The target is a PqqD family protein from an unclassified Microbacterium, possibly a single domain of it: MTAGFRVTDRVGVIDEGEVLYAATLPRGPIVVLEGTAALVWREACSGPADTLVERITPLVDAGSIDIAGSVTTFMEDLVARGLLERT

The starting binder is a nanobody (VHH) of 121 residues: QVQLQESGGGLVQAGGSLRLSCAASRSVYSIDLANWYRQPPGMQRELVATITNDDITNYADSVKGRFTISRDRARNTVYLQMNSLKPEDTGVYYCNALISETSWGLRVFYWGQGTQVTVSS

Here is the predicted structure of the unmutated complex.
Amino acid sequence: MTAGFRVTDRVGVIDEGEVLYAATLPRGPIVVLEGTAALVWREACSGPADTLVERITPLVDAGSIDIAGSVTTFMEDLVARGLLERT
Amino acid sequence: QVQLQESGGGLVQAGGSLRLSCAASRSVYSIDLANWYRQPPGMQRELVATITNDDITNYADSVKGRFTISRDRARNTVYLQMNSLKPEDTGVYYCNALISETSWGLRVFYWGQGTQVTVSS
Repeated sequence: MTAGFRVTDRVGVIDEGEVLYAATLPRGPIVVLEGTAALVWREACSGPADTLVERITPLVDAGSIDIAGSVTTFMEDLVARGLLERT
Repeated sequence: QVQLQESGGGLVQAGGSLRLSCAASRSVYSIDLANWYRQPPGMQRELVATITNDDITNYADSVKGRFTISRDRARNTVYLQMNSLKPEDTGVYYCNALISETSWGLRVFYWGQGTQVTVSS
């Protein structure tokens, strides 16, 4: 299966560049994404899942942080919240 | 997910005091913004007080000088100290908070379930 992500049906998204807002309509909690969170969301929705970590790594300050683990955990959270789904 | 739980409401005579608490159900990265709202009987929910991550506070004119919003970062808890209570302060008080759950800029607005405040004359 071509692994990727898409915005789940009934999720509203407002992307204002610096800030991205998402919520399951009509009454889900409003999620506010900035910085790395917004970046990862946009990259996840616009390219293959299997290259996501490679695409994110040069765009963030990696330091000693486990980028792959952090991205994986973050994406699992977005899926668990029903905001994104795997394709 | 995080849950917010209000407590400290009840019945009090006019001129009395109450202290409301709003606690997050687990440790969070930060509470970036917290609000207290109230809904008087038969009326719309209205903003009462705000506190930012930098501890900047704002109050509705109707409560200024009587109410104080504060927080305890270690306990992930926000407070509303209500003094000189009036019957018109009666209503359901709701906590609302913008919570950073990670250091990555993921923030979520949560609402509590509300606590009843009744001020008798």

The site on the target has two adjoining parts. One is an extended stretch made of the strand residues V31, V32 and L33, flanked by P29, I30 and E34 in loops. The other is a helical surface that includes T36, A37, V40, S70, F74, D77, L78 and R81. Residues are numbered sequentially along each chain, so the nanobody's numbers follow no antibody scheme.

The binder meets this site with its third complementarity-determining loop, CDR3, where every substitution below falls. In the starting design, the backbones of its R107 and F109 hydrogen-bond to those of the target's V32 and I30, much as neighboring strands pair in a sheet. The binder's W104, L106, V108 and F109 supply nonpolar packing, while its E101 and R107 form salt bridges with the target's R81 and E34, respectively.

All structures and effects described here come from computational prediction, and none has been measured. Each variant is built on, and compared with, the best design so far, called the current lead.

The first variant carries W104I, and the predicted verdict is destabilizing for binding. In the starting design, the binder's tryptophan lies against T36, S70, V71 and F74 on the target's helical surface. With isoleucine there, the complex cannot be modelled with confidence, so there are no new contacts to inspect. Isoleucine is nonpolar too, but it is shorter and branches next to the backbone, which may keep it from covering this patch. The starting design remains the current lead.

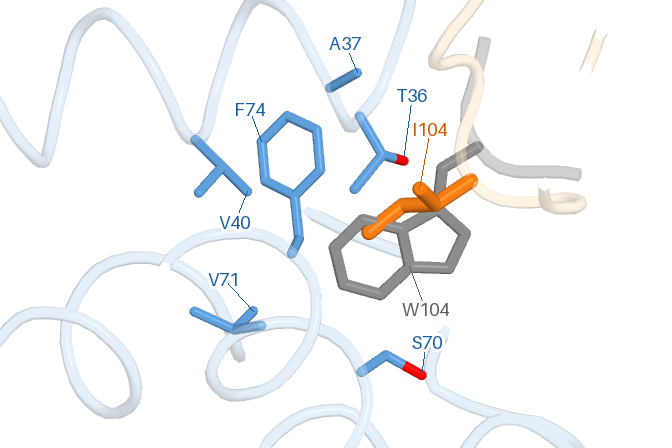
W104I beside the target's T36, A37, V40, S70, V71 and F74, with the old side chain in gray, the new one in orange and target residues in blue. Dashes in these pictures mark polar contacts in a single prediction; the text follows the consensus of the predictions, so the two can differ.

For Y110N in the binder, predicted binding worsens. The tyrosine only grazes the target's R81 in the starting model, yet replacing it with a small amide leaves no reliable placement of the binder. So faint a contact does not explain the result, and tyrosine is kept.

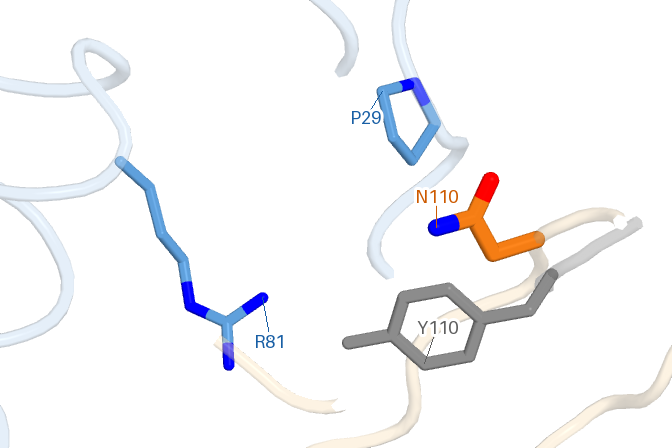
Y110N with the target's P29 and R81.

With L106M in place, the binder is predicted to bind the target better. Leucine packs against the target's V31, L33 and F74, where the strand meets a helix, and methionine touches the same residues. The partners alone therefore do not account for the gain. One possibility is that methionine, being unbranched and more flexible, settles more comfortably among these nonpolar side chains. This variant becomes the current lead, and M106 is carried forward.

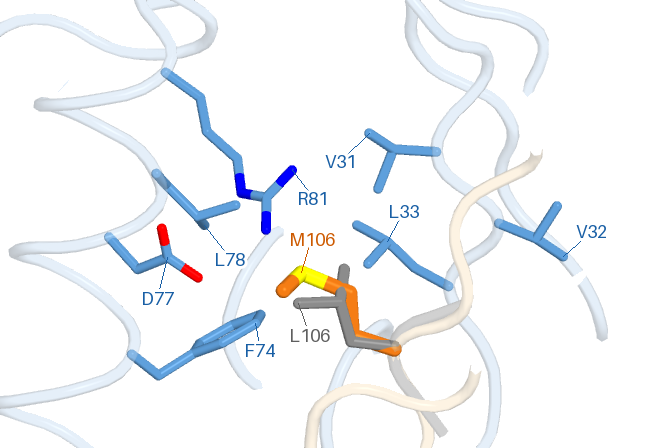
L106M among the target's V31, V32, L33, F74, D77, L78 and R81.

The next substitution, W104F, comes out neutral for predicted binding. In the model of the current lead, W104 rests on the target's T36, A37, V40, S70 and F74, and its backbone hydrogen-bonds to that of A37. Phenylalanine preserves all of this. A single flat ring seems to be enough here, which suggests that tryptophan's extra bulk and ring NH add little. With nothing gained, W104 stays.

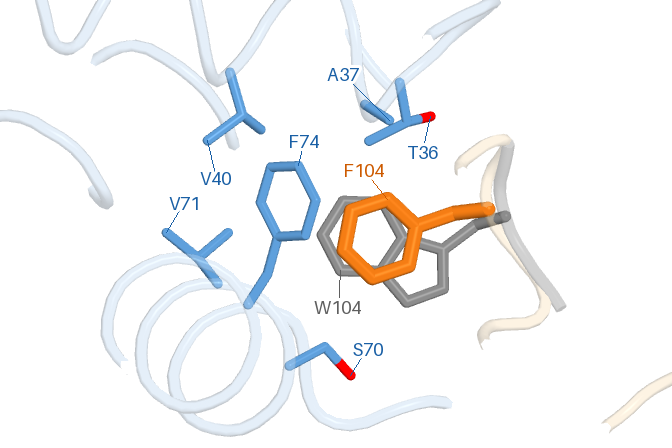
W104F with the target's T36, A37, V40, S70, V71 and F74.

Computed binding worsens with R107N. Asparagine keeps the backbone hydrogen bond to the target's V32, but the salt bridge from arginine to E34 gives way to an ordinary hydrogen bond. Elsewhere, the binder's M106 picks up packing against the target's R81, without making up the difference. The likely lesson is that a long, positively charged side chain suits E34 better than a short neutral one. The current lead keeps R107.

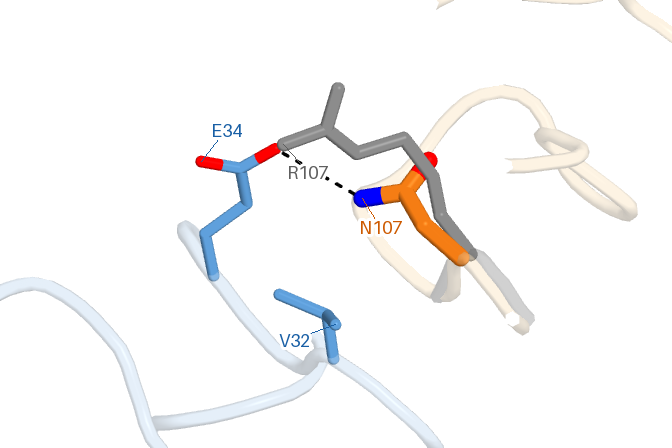
R107N with the target's V32 and E34.

When Y110N is made in the current lead, which now has M106, the binder is expected to bind less well. In this background the tyrosine forms a hydrogen bond with the target's R81, whereas asparagine makes no consistent contact with the target. Asparagine can form hydrogen bonds, but it is probably too short to reach this partner. The result agrees with the earlier Y110N variant, and the substitution is dropped.

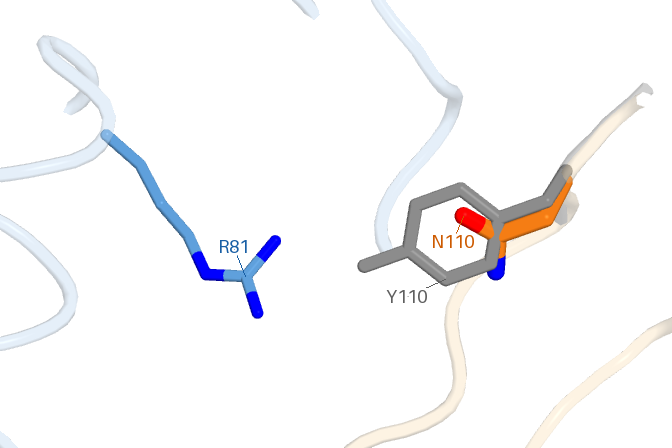
Y110N with the target's R81.

Changing the binder's valine in V108F is predicted to be strongly destabilizing for binding. V108 packs against the target's V31 and sits between the residues whose backbones pair with V32 and I30. The phenylalanine variant yields no trustworthy model of the complex. A large ring may be hard to fit where the two backbones run so close, and valine's natural preference for an extended backbone may also be missed. V108 is retained.

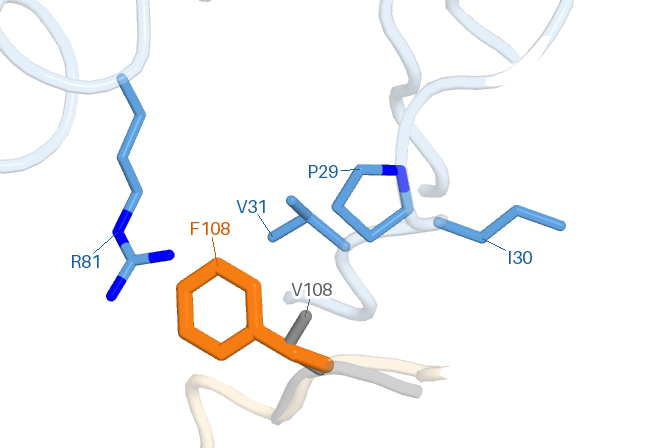
V108F with the target's P29, I30, V31 and R81.

For W104M, predicted binding holds steady. Methionine keeps the packing on the target's T36, S70 and F74, along with the backbone hydrogen bond to A37. It gives up packing on A37 and V40 and reaches V71 instead. An aromatic ring thus appears to be optional, since a long, flexible nonpolar chain can spread over much the same surface. The current lead is unchanged.

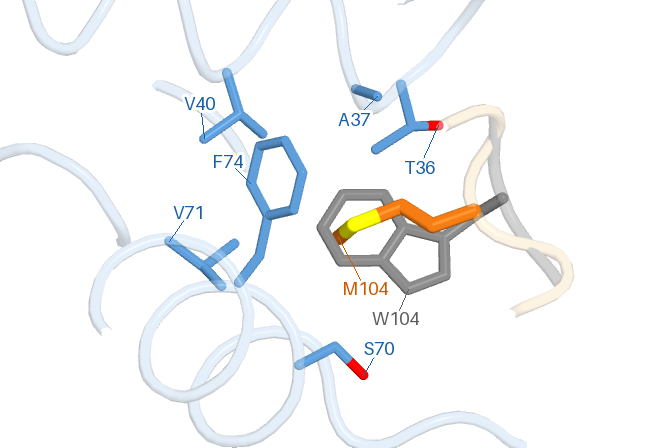
W104M with the target's T36, A37, V40, S70, V71 and F74.

With G105P, the binder is predicted to bind the target more tightly. Glycine contributes a backbone hydrogen bond to the target's E34. Proline keeps that bond and adds packing against E34 and A37. Its ring also restricts the backbone, which may hold CDR3 nearer to its bound shape.

Other contacts shift as well. The binder's E101 is no longer close to the target's D77, an unfavorable pairing of negative charges, and W104 loses its backbone hydrogen bond to A37. The gain could come from packing, stiffening, charge relief or a mixture of these. The variant, with both P105 and M106, becomes the current lead.

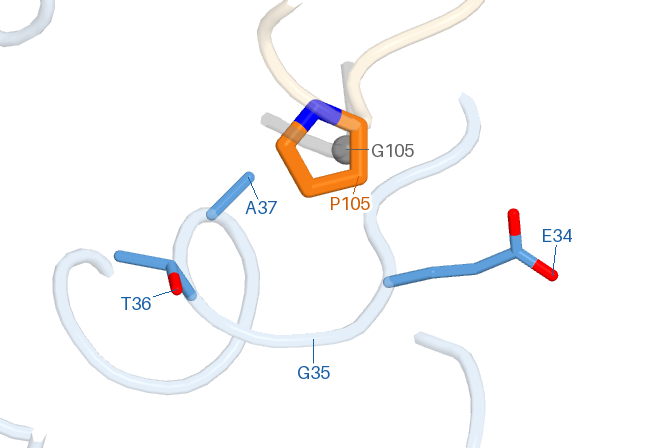
G105P with the target's E34, G35, T36 and A37.

In this new background, W104I is computed to be strongly destabilizing for binding. Tryptophan covers the target's T36, A37, S70 and F74, while isoleucine holds on to F74 alone. This fits the earlier suspicion that being nonpolar is not sufficient at this position. Phenylalanine and methionine both extend farther from the backbone and neither branches at its first side-chain carbon, so reach and shape probably set isoleucine apart. W104 is kept.

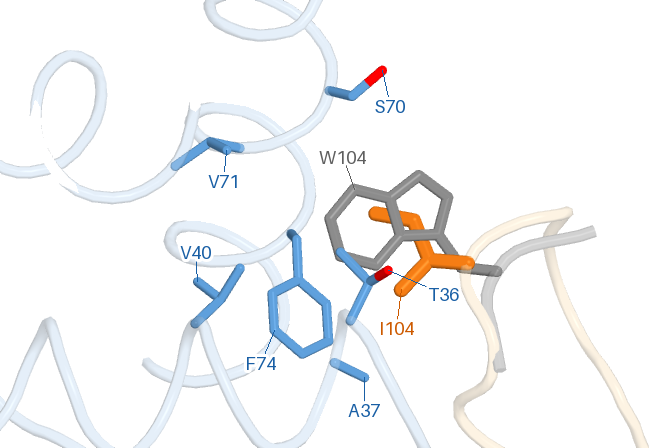
W104I with the target's T36, A37, V40, S70, V71 and F74.

Predicted binding stays about the same for T102N. Neither threonine nor asparagine makes a lasting contact with the target from this position. Exchanging small polar side chains that do not engage the target would be expected to matter little, even within the binding loop. The current lead keeps T102.

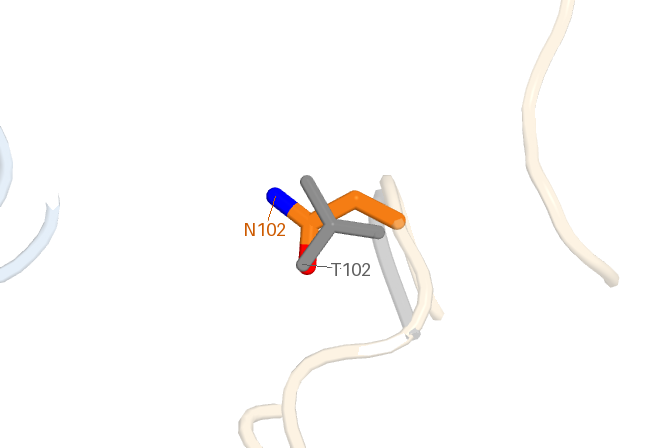
T102N, with no target residue near enough to be drawn.

With F109W in place, the binder is expected to bind the target better. Phenylalanine packs against the target's I30 and V32, and its backbone hydrogen-bonds to that of I30. Tryptophan keeps the bond and the packing on I30 but no longer packs on V32, so the contacts do not explain the improvement. Its broader ring may cover I30 more fully, though that is conjecture. W109 joins P105 and M106 in the current lead.

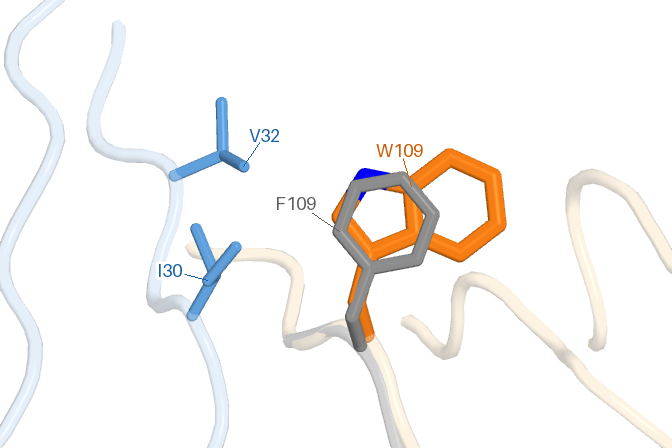
F109W with the target's I30 and V32.

The variant with Y110K is strongly destabilizing for binding in the prediction. In the current lead, the tyrosine packs against the target's P29 as well as hydrogen-bonding to R81. With lysine, no dependable bound arrangement emerges. Lysine has no flat ring to lay against a proline, and it would bring a positive charge near an arginine. Together with the asparagine results, this suggests that tyrosine's combination of a ring and an uncharged polar tip suits the spot. Y110 stays.

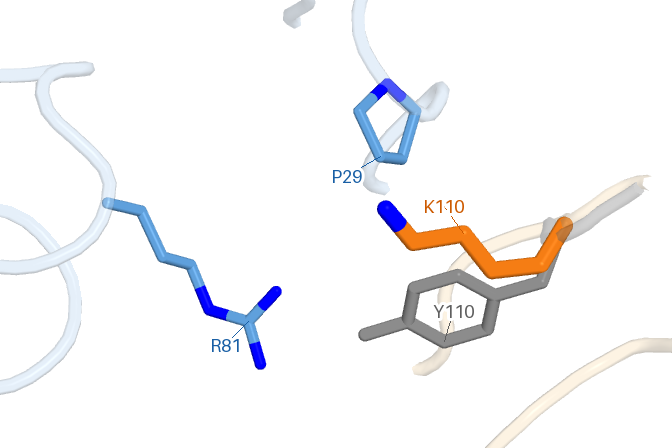
Y110K, with the variant laid onto the earlier design's pose, beside the target's P29 and R81.

For R107F, predicted binding worsens sharply. Arginine provides the salt bridge to the target's E34 and the backbone hydrogen bond to V32, and once it is replaced the binder cannot be placed with confidence. Phenylalanine offers the carboxylate neither a positive charge nor a side-chain hydrogen bond donor. Asparagine could at least donate a hydrogen bond, which may be why its penalty was smaller. R107 is retained.

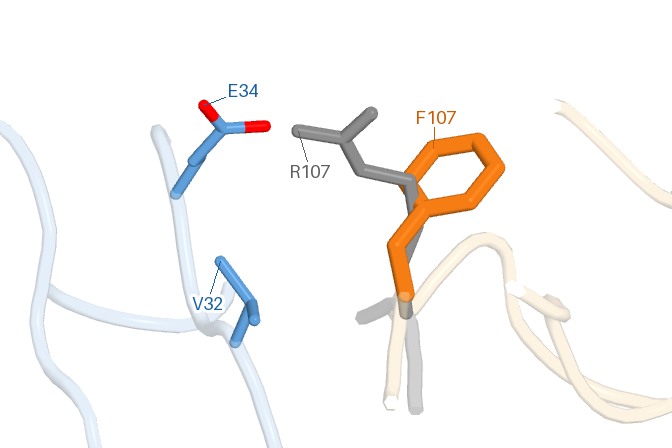
R107F, with the variant laid onto the earlier design's pose, beside the target's V32 and E34.

With W104M added to the current lead, the binder is predicted to bind about as well as before. Methionine packs on the target's A37 and F74 but loses tryptophan's contacts with T36 and S70. Isoleucine also lost those and fared far worse, so the number of residues touched is a poor guide here. The retained contact with A37 may matter, or the loop may simply accommodate an unbranched side chain more easily. Tryptophan stays in the current lead.

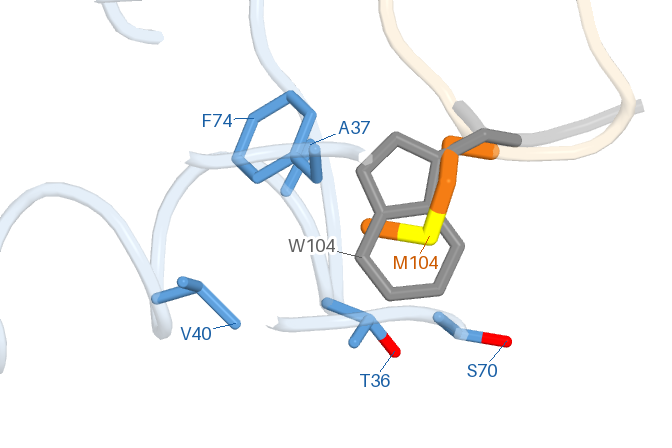
W104M with the target's T36, A37, V40, S70 and F74.

The substitution P105L is predicted to be strongly destabilizing for binding. Proline fits against the target's E34 and A37 and makes the backbone hydrogen bond to E34. Leucine loses that bond and merely brushes V32, L33, E34, T36 and A37. Its protruding side chain may push this part of the loop out of position, and it lacks proline's restraint on the backbone. P105 is kept.

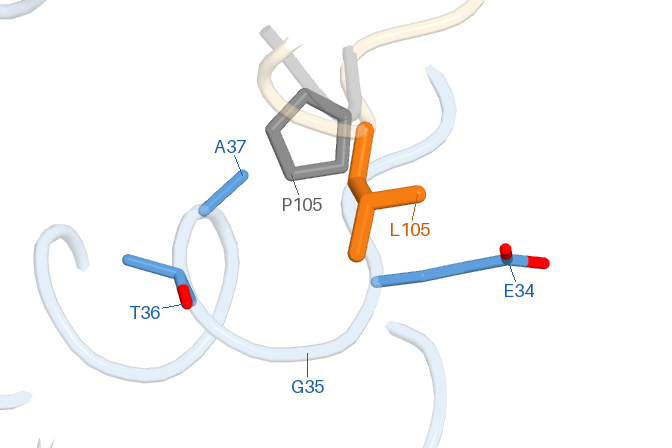
P105L with the target's E34, G35, T36 and A37.

Computed binding also worsens sharply for P105Y. Tyrosine preserves the backbone hydrogen bond to the target's E34, but it packs on T36 in place of E34 and A37. That bond alone is evidently not enough. Proline outperforms glycine, leucine and tyrosine at this position, which points to a preference for a compact residue that both fills the local space and restrains the loop. The current lead stands.

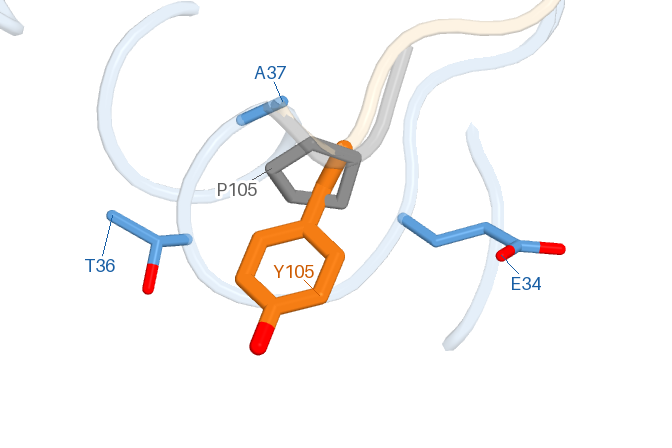
P105Y with the target's E34, T36 and A37.

The best design overall carries G105P, L106M and F109W. It is predicted to bind far better than the starting nanobody, and its interface is modelled with confidence.

Its sequence is: QVQLQESGGGLVQAGGSLRLSCAASRSVYSIDLANWYRQPPGMQRELVATITNDDITNYADSVKGRFTISRDRARNTVYLQMNSLKPEDTGVYYCNALISETSWPMRVWYWGQGTQVTVSS

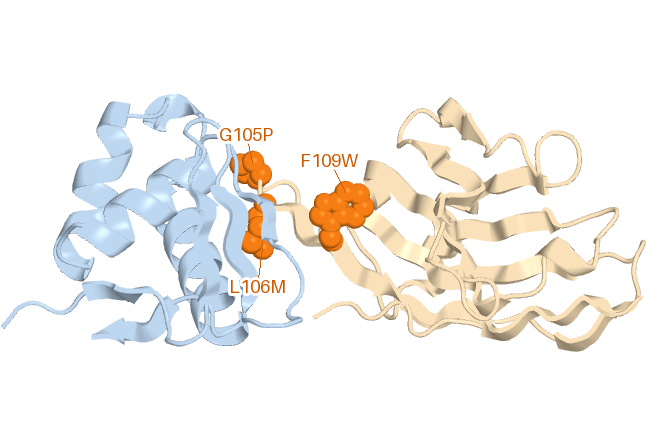
The whole final complex, with the target in pale blue, the binder in pale orange and the side chains that differ from the start as orange spheres.

For this target, the predictions favor a CDR3 whose backbone pairs with the target's I30, V32 and E34, through binder positions 109, 107 and 105, while its side chains cover the neighboring nonpolar surface. Position 104 calls for a nonpolar side chain with enough reach to lie over the patch around the target's A37 and F74, and tryptophan, phenylalanine and methionine all serve. Proline is favored at 105, against the target's E34 and A37, and methionine at 106, against V31, L33 and F74. A small valine suits 108, next to the target's V31, and tryptophan is preferred at 109, over I30.

Around this core, the predictions favor arginine at 107 to pair with the target's E34, and tyrosine at 110 to meet its P29 and R81. The binder's E101 has a salt bridge to R81 in both the starting and final models, although no variant tests it, and position 102 accepts threonine or asparagine. The predictions argue against isoleucine at 104, bulky side chains at 105 or 108, removing the positive charge at 107, and replacing the tyrosine at 110 with a short or positively charged residue.